The target is dihydrodipicolinate reductase from Rhodobacterales.

Target sequence: MRQIALMIAVSCAVSPLWAAEWRVLSGEEVQAALEGRKLVYGNGAWQELRASGRTLYNAGQDSWGHWGVRDGKYCSTWPPSDLWACYVLESDGEALRFTGKSGDVTTGRYADE

Starting nanobody, numbered sequentially along the chain: QVQLQESGGGLVQAGGSLRLSCTVSGRTFSIAAMGWFRQAAGKGREFVAAMIWSDGTTYHTDSVKGRFTISKDSAKNTMYLQMNSLKPEDTAVYYCAHRSSFGPGFFAAGNLNWGQGTQVTVSS

Structure prediction before any mutation:
Amino acid sequence: MRQIALMIAVSCAVSPLWAAEWRVLSGEEVQAALEGRKLVYGNGAWQELRASGRTLYNAGQDSWGHWGVRDGKYCSTWPPSDLWACYVLESDGEALRFTGKSGDVTTGRYADE
Amino acid sequence: QVQLQESGGGLVQAGGSLRLSCTVSGRTFSIAAMGWFRQAAGKGREFVAAMIWSDGTTYHTDSVKGRFTISKDSAKNTMYLQMNSLKPEDTAVYYCAHRSSFGPGFFAAGNLNWGQGTQVTVSS
């Protein structure tokens, strides 16, 4: 009788589940990832996303807006603009990646663990 | 630092046209997006139109769709607003706005550099 030892062999290689792998979040996952959280973006901009659907963005000055999840995407609007901009949200387990309509990408990290 | 120069405002009769221009200048700058906002007397500032600089994607508020067209001349770092079929309700100070980088707060007012404004007056 042969024993199968090959199925347990572990090398220095990291599985895809342990490597930085970007995964598209569902609408419920987007809500859970953002609600009540504070994010820091590149160049020092930061954002708070409140359960009320209010959001504060700062890149040197405070700006208040509204956010929500629609069709699985993060969407926000920033008065005096009445335009809603929507972003596909991905996570690698540590960071969030926002992809806009034009393919623009922004990475955010949580400011509060 | 970055300066924005608006021009092209003035007095026009209802049904007429104007073309606004906004030129970006300065020592070192980038353009992720530019836009037009307006403020009527006694009102808050409101969004009119915007453009993503790299690919030319445009946005217009519903009240100006089909009448106003945003465009650019990248070689001159200049954005335009062609305003057709003007109405008295379009009377306002028009502000050019500029953003150097992208982000989820793309149109957040605190992220914009602002011009000084140009008056547009539409008589009935």
């Amino acid at each position: 009788m042969r024993q199968i030892a090959l199925m347990i062999a572990v090398s220095c290689a990291v599985s895809p589940l342990w490597a930085a792998e970007w995964r598209v979040l569902s609408g419920e996952e987007v809500q859970a990832a953002l609600e009540g959280r504070k994010l820091v973006y590149g160049n020092g901009a930061w954002q708070e996303l409140r359960a009320s659907g209010r959001t504060l963005y700062n890149a040197g000055q405070d700006s208040w807006g509204h956010w929500g999840v629609r069709d699985g995407k993060y969407c926000s609007t920033w008065p005096p603009s009445d335009l809603w901009a929507c972003y596909v949200l991905e996570s690698d387990g540590e960071a969030l990646r926002f992809t806009g309509k034009s393919g623009d990408v922004t990475t955010g990290r949580y400011a509060d663990e | 630092q970055v300066q924005l120069q608006e021009s092209g405002g003035g007095l026009v009769q209802a049904g007429g046209s104007l073309r606004l221009s906004c030129t970006v200048s300065g020592r070192t700058f980038s353009i992720a997006a530019m836009g037009w906002f307006r403020q009527a007397a006694g009102k808050g500032r409101e969004f009119v139109a915007a453009m993503i600089w790299s690919d030319g994607t445009t946005y217009h508020t519903d009240s100006v769709k089909g009448r106003f067209t945003i465009s650019k001349d990248s070689a001159k770092n200049t954005m335009y607003l062609q305003m057709n079929s003007l109405k008295p309700e379009d009377t306002a100070v028009y502000y050019c706005a500029h953003r150097s980088s992208f982000g989820p707060g793309f149109f957040a007012a605190g992220n914009l550099n602002w011009g000084q404004g140009t008056q547009v007056t539409v008589s009935s």

All structures and effects on binding described here are computed predictions, not measurements.

## Trial 1: F107Y

F107Y adds a hydroxyl to a CDR3 ring that rests against target L83. Predicted affinity is lower, so the starting nanobody remains the working design. The variant cannot be placed reliably, but a polar group may be costly beside that leucine.

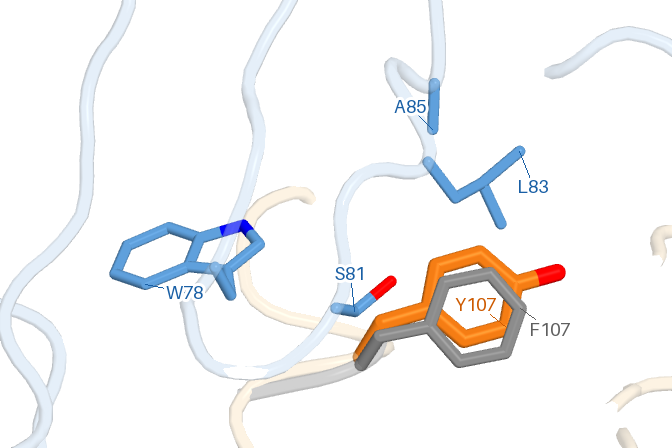
F107Y near target W78, S81, L83 and A85, with the old side chain gray, the new one orange and target residues blue. Dashes in these pictures mark polar contacts in a single prediction; the discussion ignores those that don't recur across predictions.

## Trial 2: S101E/A109T

In CDR3, S101 only grazes target N43, and A109 lightly touches target S63 and P80. S101E/A109T is computed to be favorable and becomes the working design. E101 now lies against target N43 and hydrogen-bonds to it, while T109 packs against target P80. The larger side chains probably close small gaps, though their contributions cannot be separated.

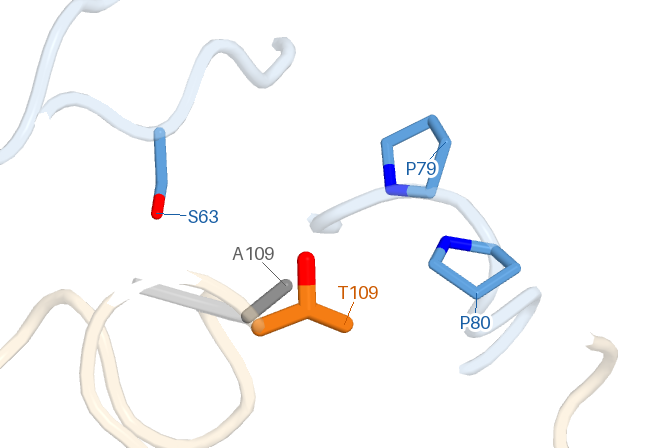
A109T with target S63, P79 and P80.

## Trial 3: Y59H/P104A

Y59H/P104A shrinks a CDR2 tyrosine lying on target L83 and a CDR3 proline nestled among target Y41, Y74, F98 and T106, its backbone hydrogen-bonded to target S76. The calculation strongly disfavors the pair, and no dependable binding geometry emerges. Alanine likely underfills the proline's aromatic pocket, although H59 may share the blame.

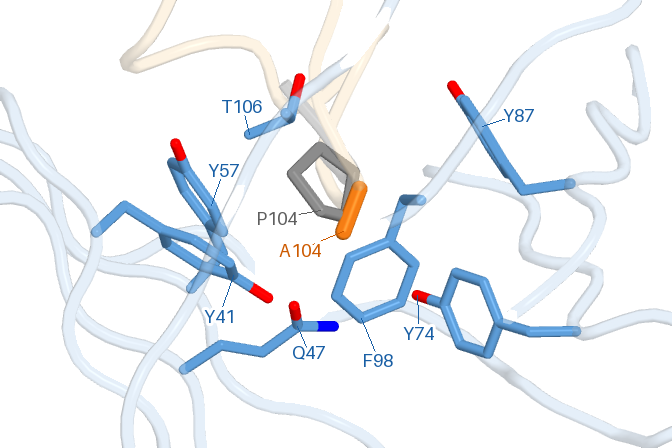
P104A amid target Y41, Y74, F98 and T106.

## Trial 4: D55P/P104Q

D55P/P104Q replaces the same proline along with D55 in CDR2, which hydrogen-bonds to target S102. Predicted affinity is much lower, and the binder's position is uncertain. Proline cannot reproduce the aspartate's side-chain bond, and flexible, polar glutamine seems ill suited to an aromatic pocket. Either could account for the loss.

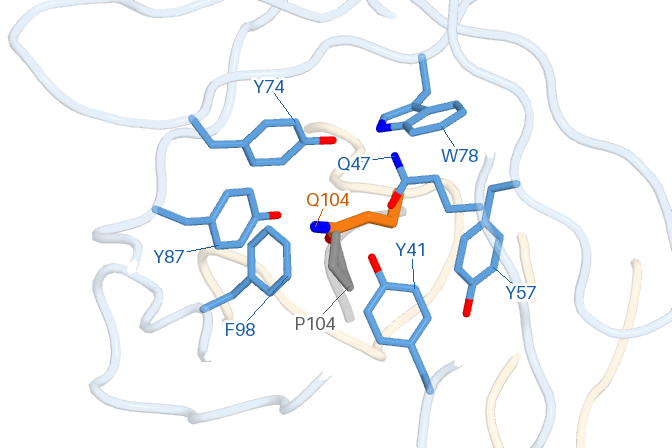
P104Q with target Y41, Y74, W78 and F98.

## Trial 5: G103T

G103T puts a branched side chain on a CDR3 glycine whose backbone hydrogen-bonds to target Y87. The substitution is computed to be unfavorable. T103 touches and hydrogen-bonds to target Y57, but the Y87 bond is gone, suggesting that the loop shifts to make room.

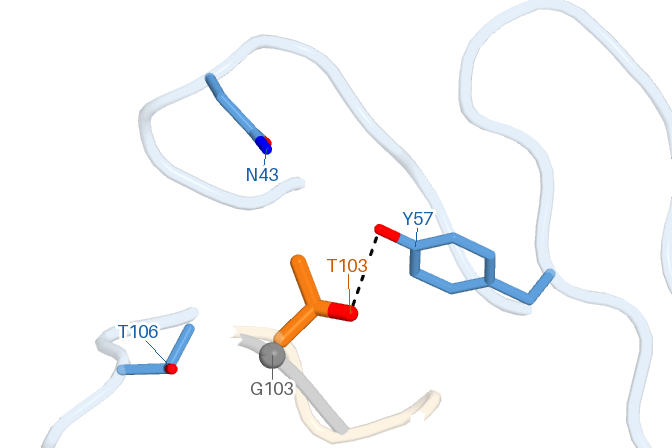
G103T beside target N43, Y57 and T106.

## Trial 6: G110S/N111R

G110S/N111R alters CDR3 neighbors that both hydrogen-bond to target S63, G110 through its backbone. N111 also lies against target Y57 and A59 and bonds to the A59 backbone. The pair is disfavored by the calculation.

S110 keeps the backbone bond and adds bonds to target S63 and the Q61 backbone. R111 retains the packing without the asparagine's hydrogen bonds, while E101 and T109 lose their packing on target N43 and P80. The added bulk may unsettle the wider loop.

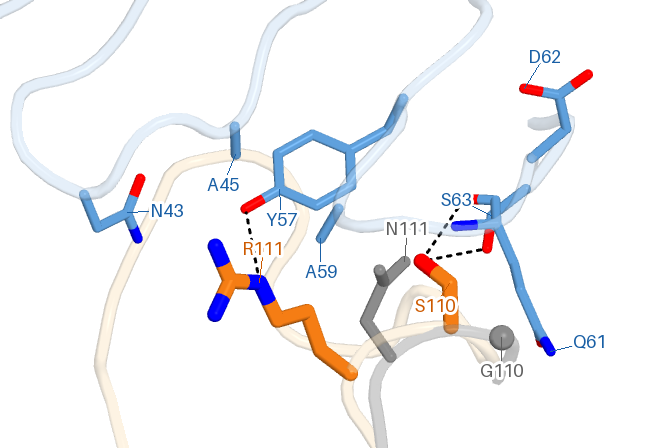
G110S and N111R with target Y57, A59, Q61 and S63.

## Trial 7: T57V

T57V exchanges a hydroxyl for a methyl where CDR2 meets target K101. Predicted affinity is essentially unchanged, and the working design keeps threonine. Valine makes the same contact, so shape probably matters more than polarity here.

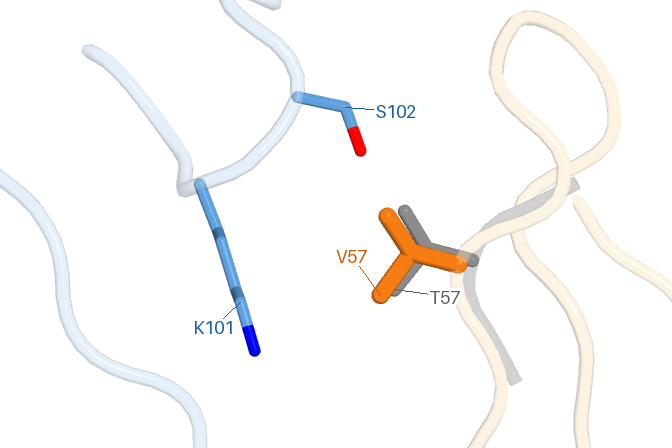
T57V next to target K101 and S102.

## Trial 8: G103L/G110H

G103L/G110H enlarges the CDR3 glycines whose backbones bond to target Y87 and S63, respectively. This is computed to be highly unfavorable, with no trustworthy arrangement of the complex. One or both sites may depend on glycine's small size or backbone freedom.

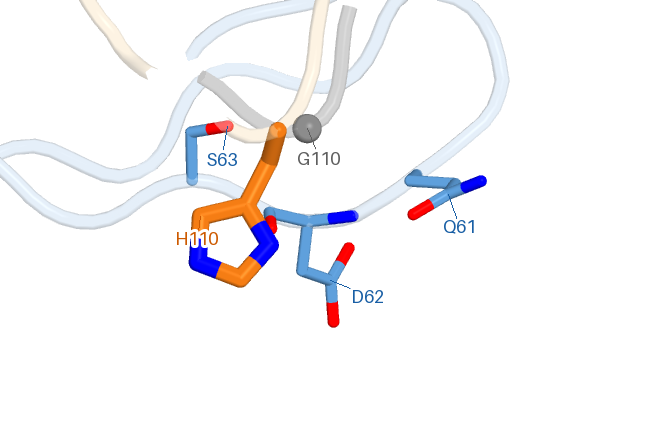
G110H laid onto the earlier design's pose, with target Q61, D62 and S63.

## Trial 9: A108K

A108K introduces a long, charged side chain where a CDR3 methyl meets target Y57 and W78. Predicted affinity is far lower. The resulting contacts are uncertain, but lysine plausibly lacks room against these rings, and burying its charge would be expensive.

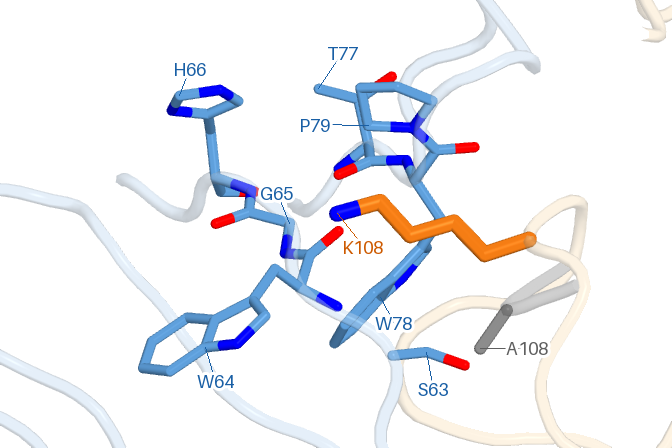
A108K overlaid on the earlier design's pose, near target S63, W64, W78 and P79.

## Trial 10: Y59W/F102M

Y59W/F102M changes the CDR2 ring on target L83 and the CDR3 ring on target D104. The calculation is indifferent to the pair, which is not kept. Both replacements retain those partners, and T109 gains a hydrogen bond to the backbone of target P79. These sites appear to accept other large, mostly nonpolar side chains.

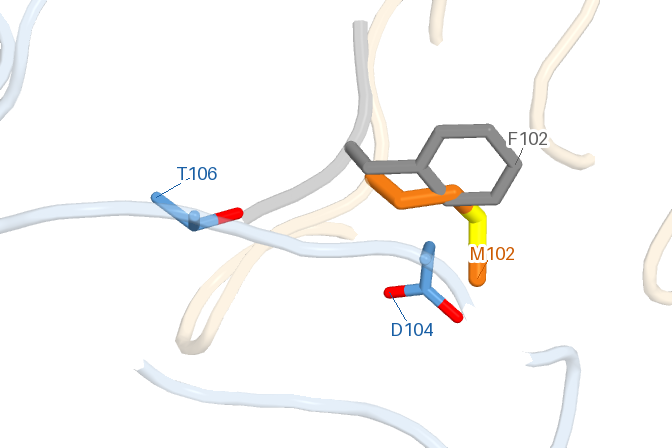
F102M with target D104 and T106.

## Trial 11: M34V/A108S

M34V/A108S involves a CDR1 residue with no consistent target contact and the alanine against target Y57 and W78. Predicted affinity stays about level, so neither substitution is carried forward. S108 still meets both rings, presumably because it is small. F107 gains contact with target A85 and T109 bonds to the target P79 backbone, while N111 loses its packing on target Y57.

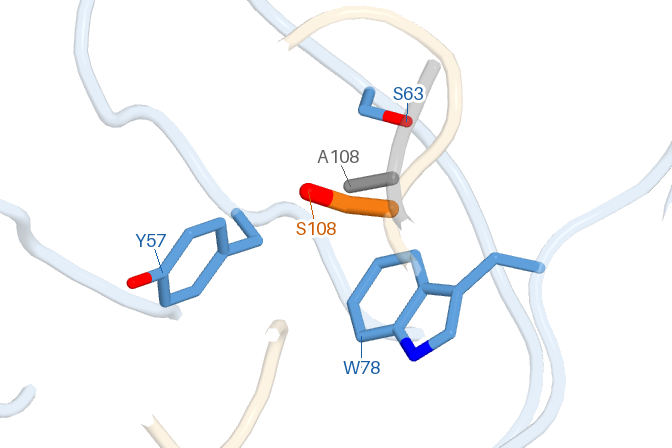
A108S among target Y57, S63 and W78.

## Trial 12: N111D

N111D gives a charge to the CDR3 residue that contacts target Y57, A59 and S63. It is computed to be roughly neutral, and asparagine stays. D111 gives up Y57 and S63 but remains against A59, hydrogen-bonding to the target backbone at A59, G60 and Q61. Backbone amides suit a carboxylate, so the exchange may be about even.

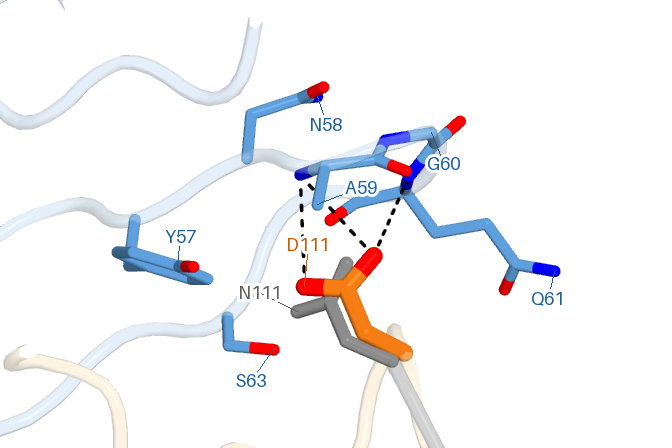
N111D with target Y57, A59, G60, Q61 and S63.

## Trial 13: G105D/F106T

In CDR3, G105 brushes target Y57 and W78, and F106 skims target W78 and Y87. The calculation disfavors G105D/F106T. D105 now presses against Y57 and W78, T106 has only marginal contact with Y87, and E101 loses its packing on target N43. A carboxylate against aromatic rings may shed water without compensation, though the threonine could also contribute.

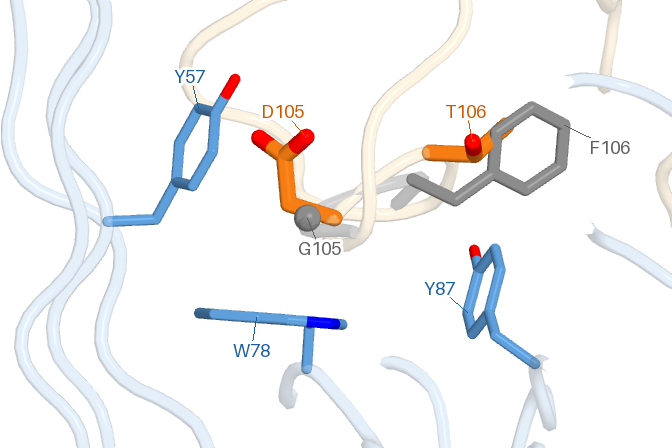
G105D and F106T near target Y57, W78 and Y87.

## Trial 14: F106Y/N111W

F106Y/N111W adds a hydroxyl to the ring near target W78 and Y87 and replaces the asparagine bonded to target A59 and S63. Predicted affinity is sharply lower, and the binder finds no convincing placement. Tryptophan may be too bulky for the asparagine's polar niche, but a penalty from Y106 is also possible.

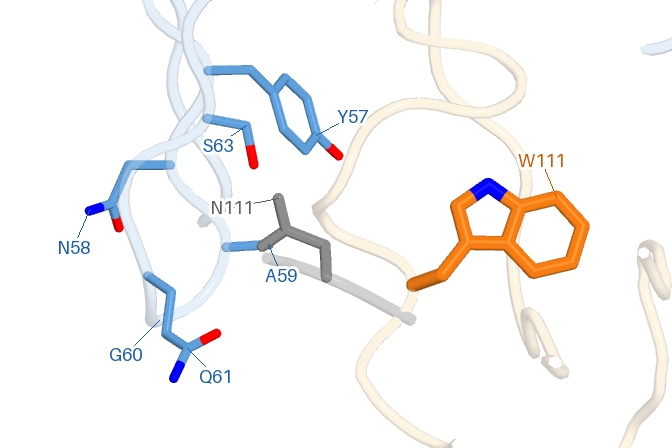
N111W beside target Y57, A59, Q61 and S63.

## Trial 15: F106L

F106L swaps the ring at the fringe of target W78 and Y87 for a smaller aliphatic group. It is strongly favored by the calculation and joins the working design. L106 itself only grazes target Y87, so its own contacts do not explain the gain. Nearby, F107 picks up target A85 and T109 bonds to the target P79 backbone. Leucine may let the loop settle better, although both contacts also appear in trial 11 without a net benefit.

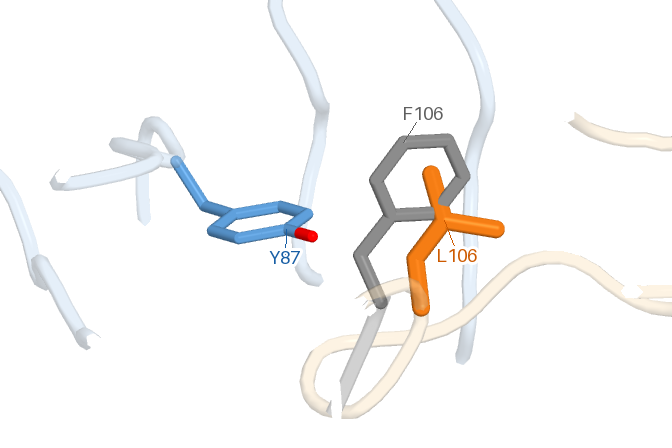
F106L with target Y87.

## Trial 16: G110Y

G110Y places a large ring on the glycine whose backbone bonds to target S63. The substitution is computed to be very unfavorable and is dropped. Y110 keeps that bond and adds packing against target Q61 and S63, so the contacts offer no explanation. Backbone strain or crowding is a reasonable guess, consistent with the pairs containing serine or histidine here.

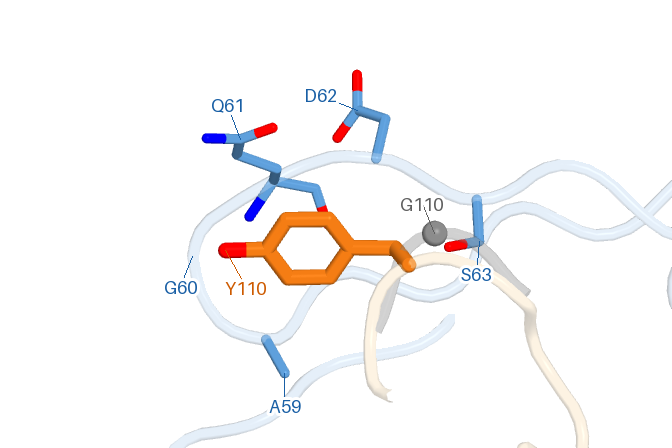
G110Y alongside target Q61, D62 and S63.

## The final design

The best design overall carries S101E/F106L/A109T. Its predicted affinity is much higher than that of the starting nanobody, and its interface is modelled with moderate confidence.

Final sequence: QVQLQESGGGLVQAGGSLRLSCTVSGRTFSIAAMGWFRQAAGKGREFVAAMIWSDGTTYHTDSVKGRFTISKDSAKNTMYLQMNSLKPEDTAVYYCAHRSEFGPGLFATGNLNWGQGTQVTVSS

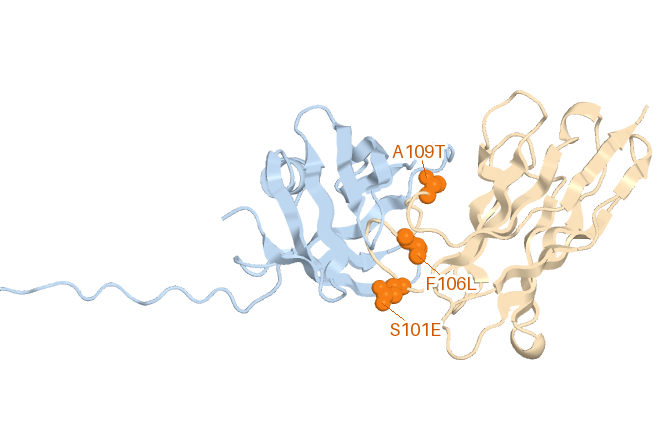
The whole final complex, with the target pale blue, the binder pale orange and side chains that differ from the start as orange spheres.

## What this target wants

The predictions favor a closely fitted CDR3, with P104 among target Y41, Y74, F98 and T106, and with G103 and G110 offering backbone hydrogen bonds to target Y87 and S63. Each glycine is supported by a single substitution, the proline only by pairs. Position 108 suits a small residue against target Y57 and W78, and position 111 a compact hydrogen-bonding one, asparagine or aspartate, near target A59.

The clearest computed gain comes from leucine at 106, next to a position where phenylalanine is preferred to tyrosine. E101 and T109, reaching target N43 and P80, are favored together.

Around this core, binder positions 57, 59 and 102 tolerate broadly similar side chains. D55 bonds to target S102, and framework F37, F47 and T61 meet the target's P80 to L83 loop, though their individual importance is untested.

The predictions argue against side chains at 103 or 110 and lysine at 108. With less certainty, because the evidence comes from pairs, they also discourage replacing P104, placing a charge at 105 or adding bulk at 111. Extra contacts alone do not reliably raise predicted affinity.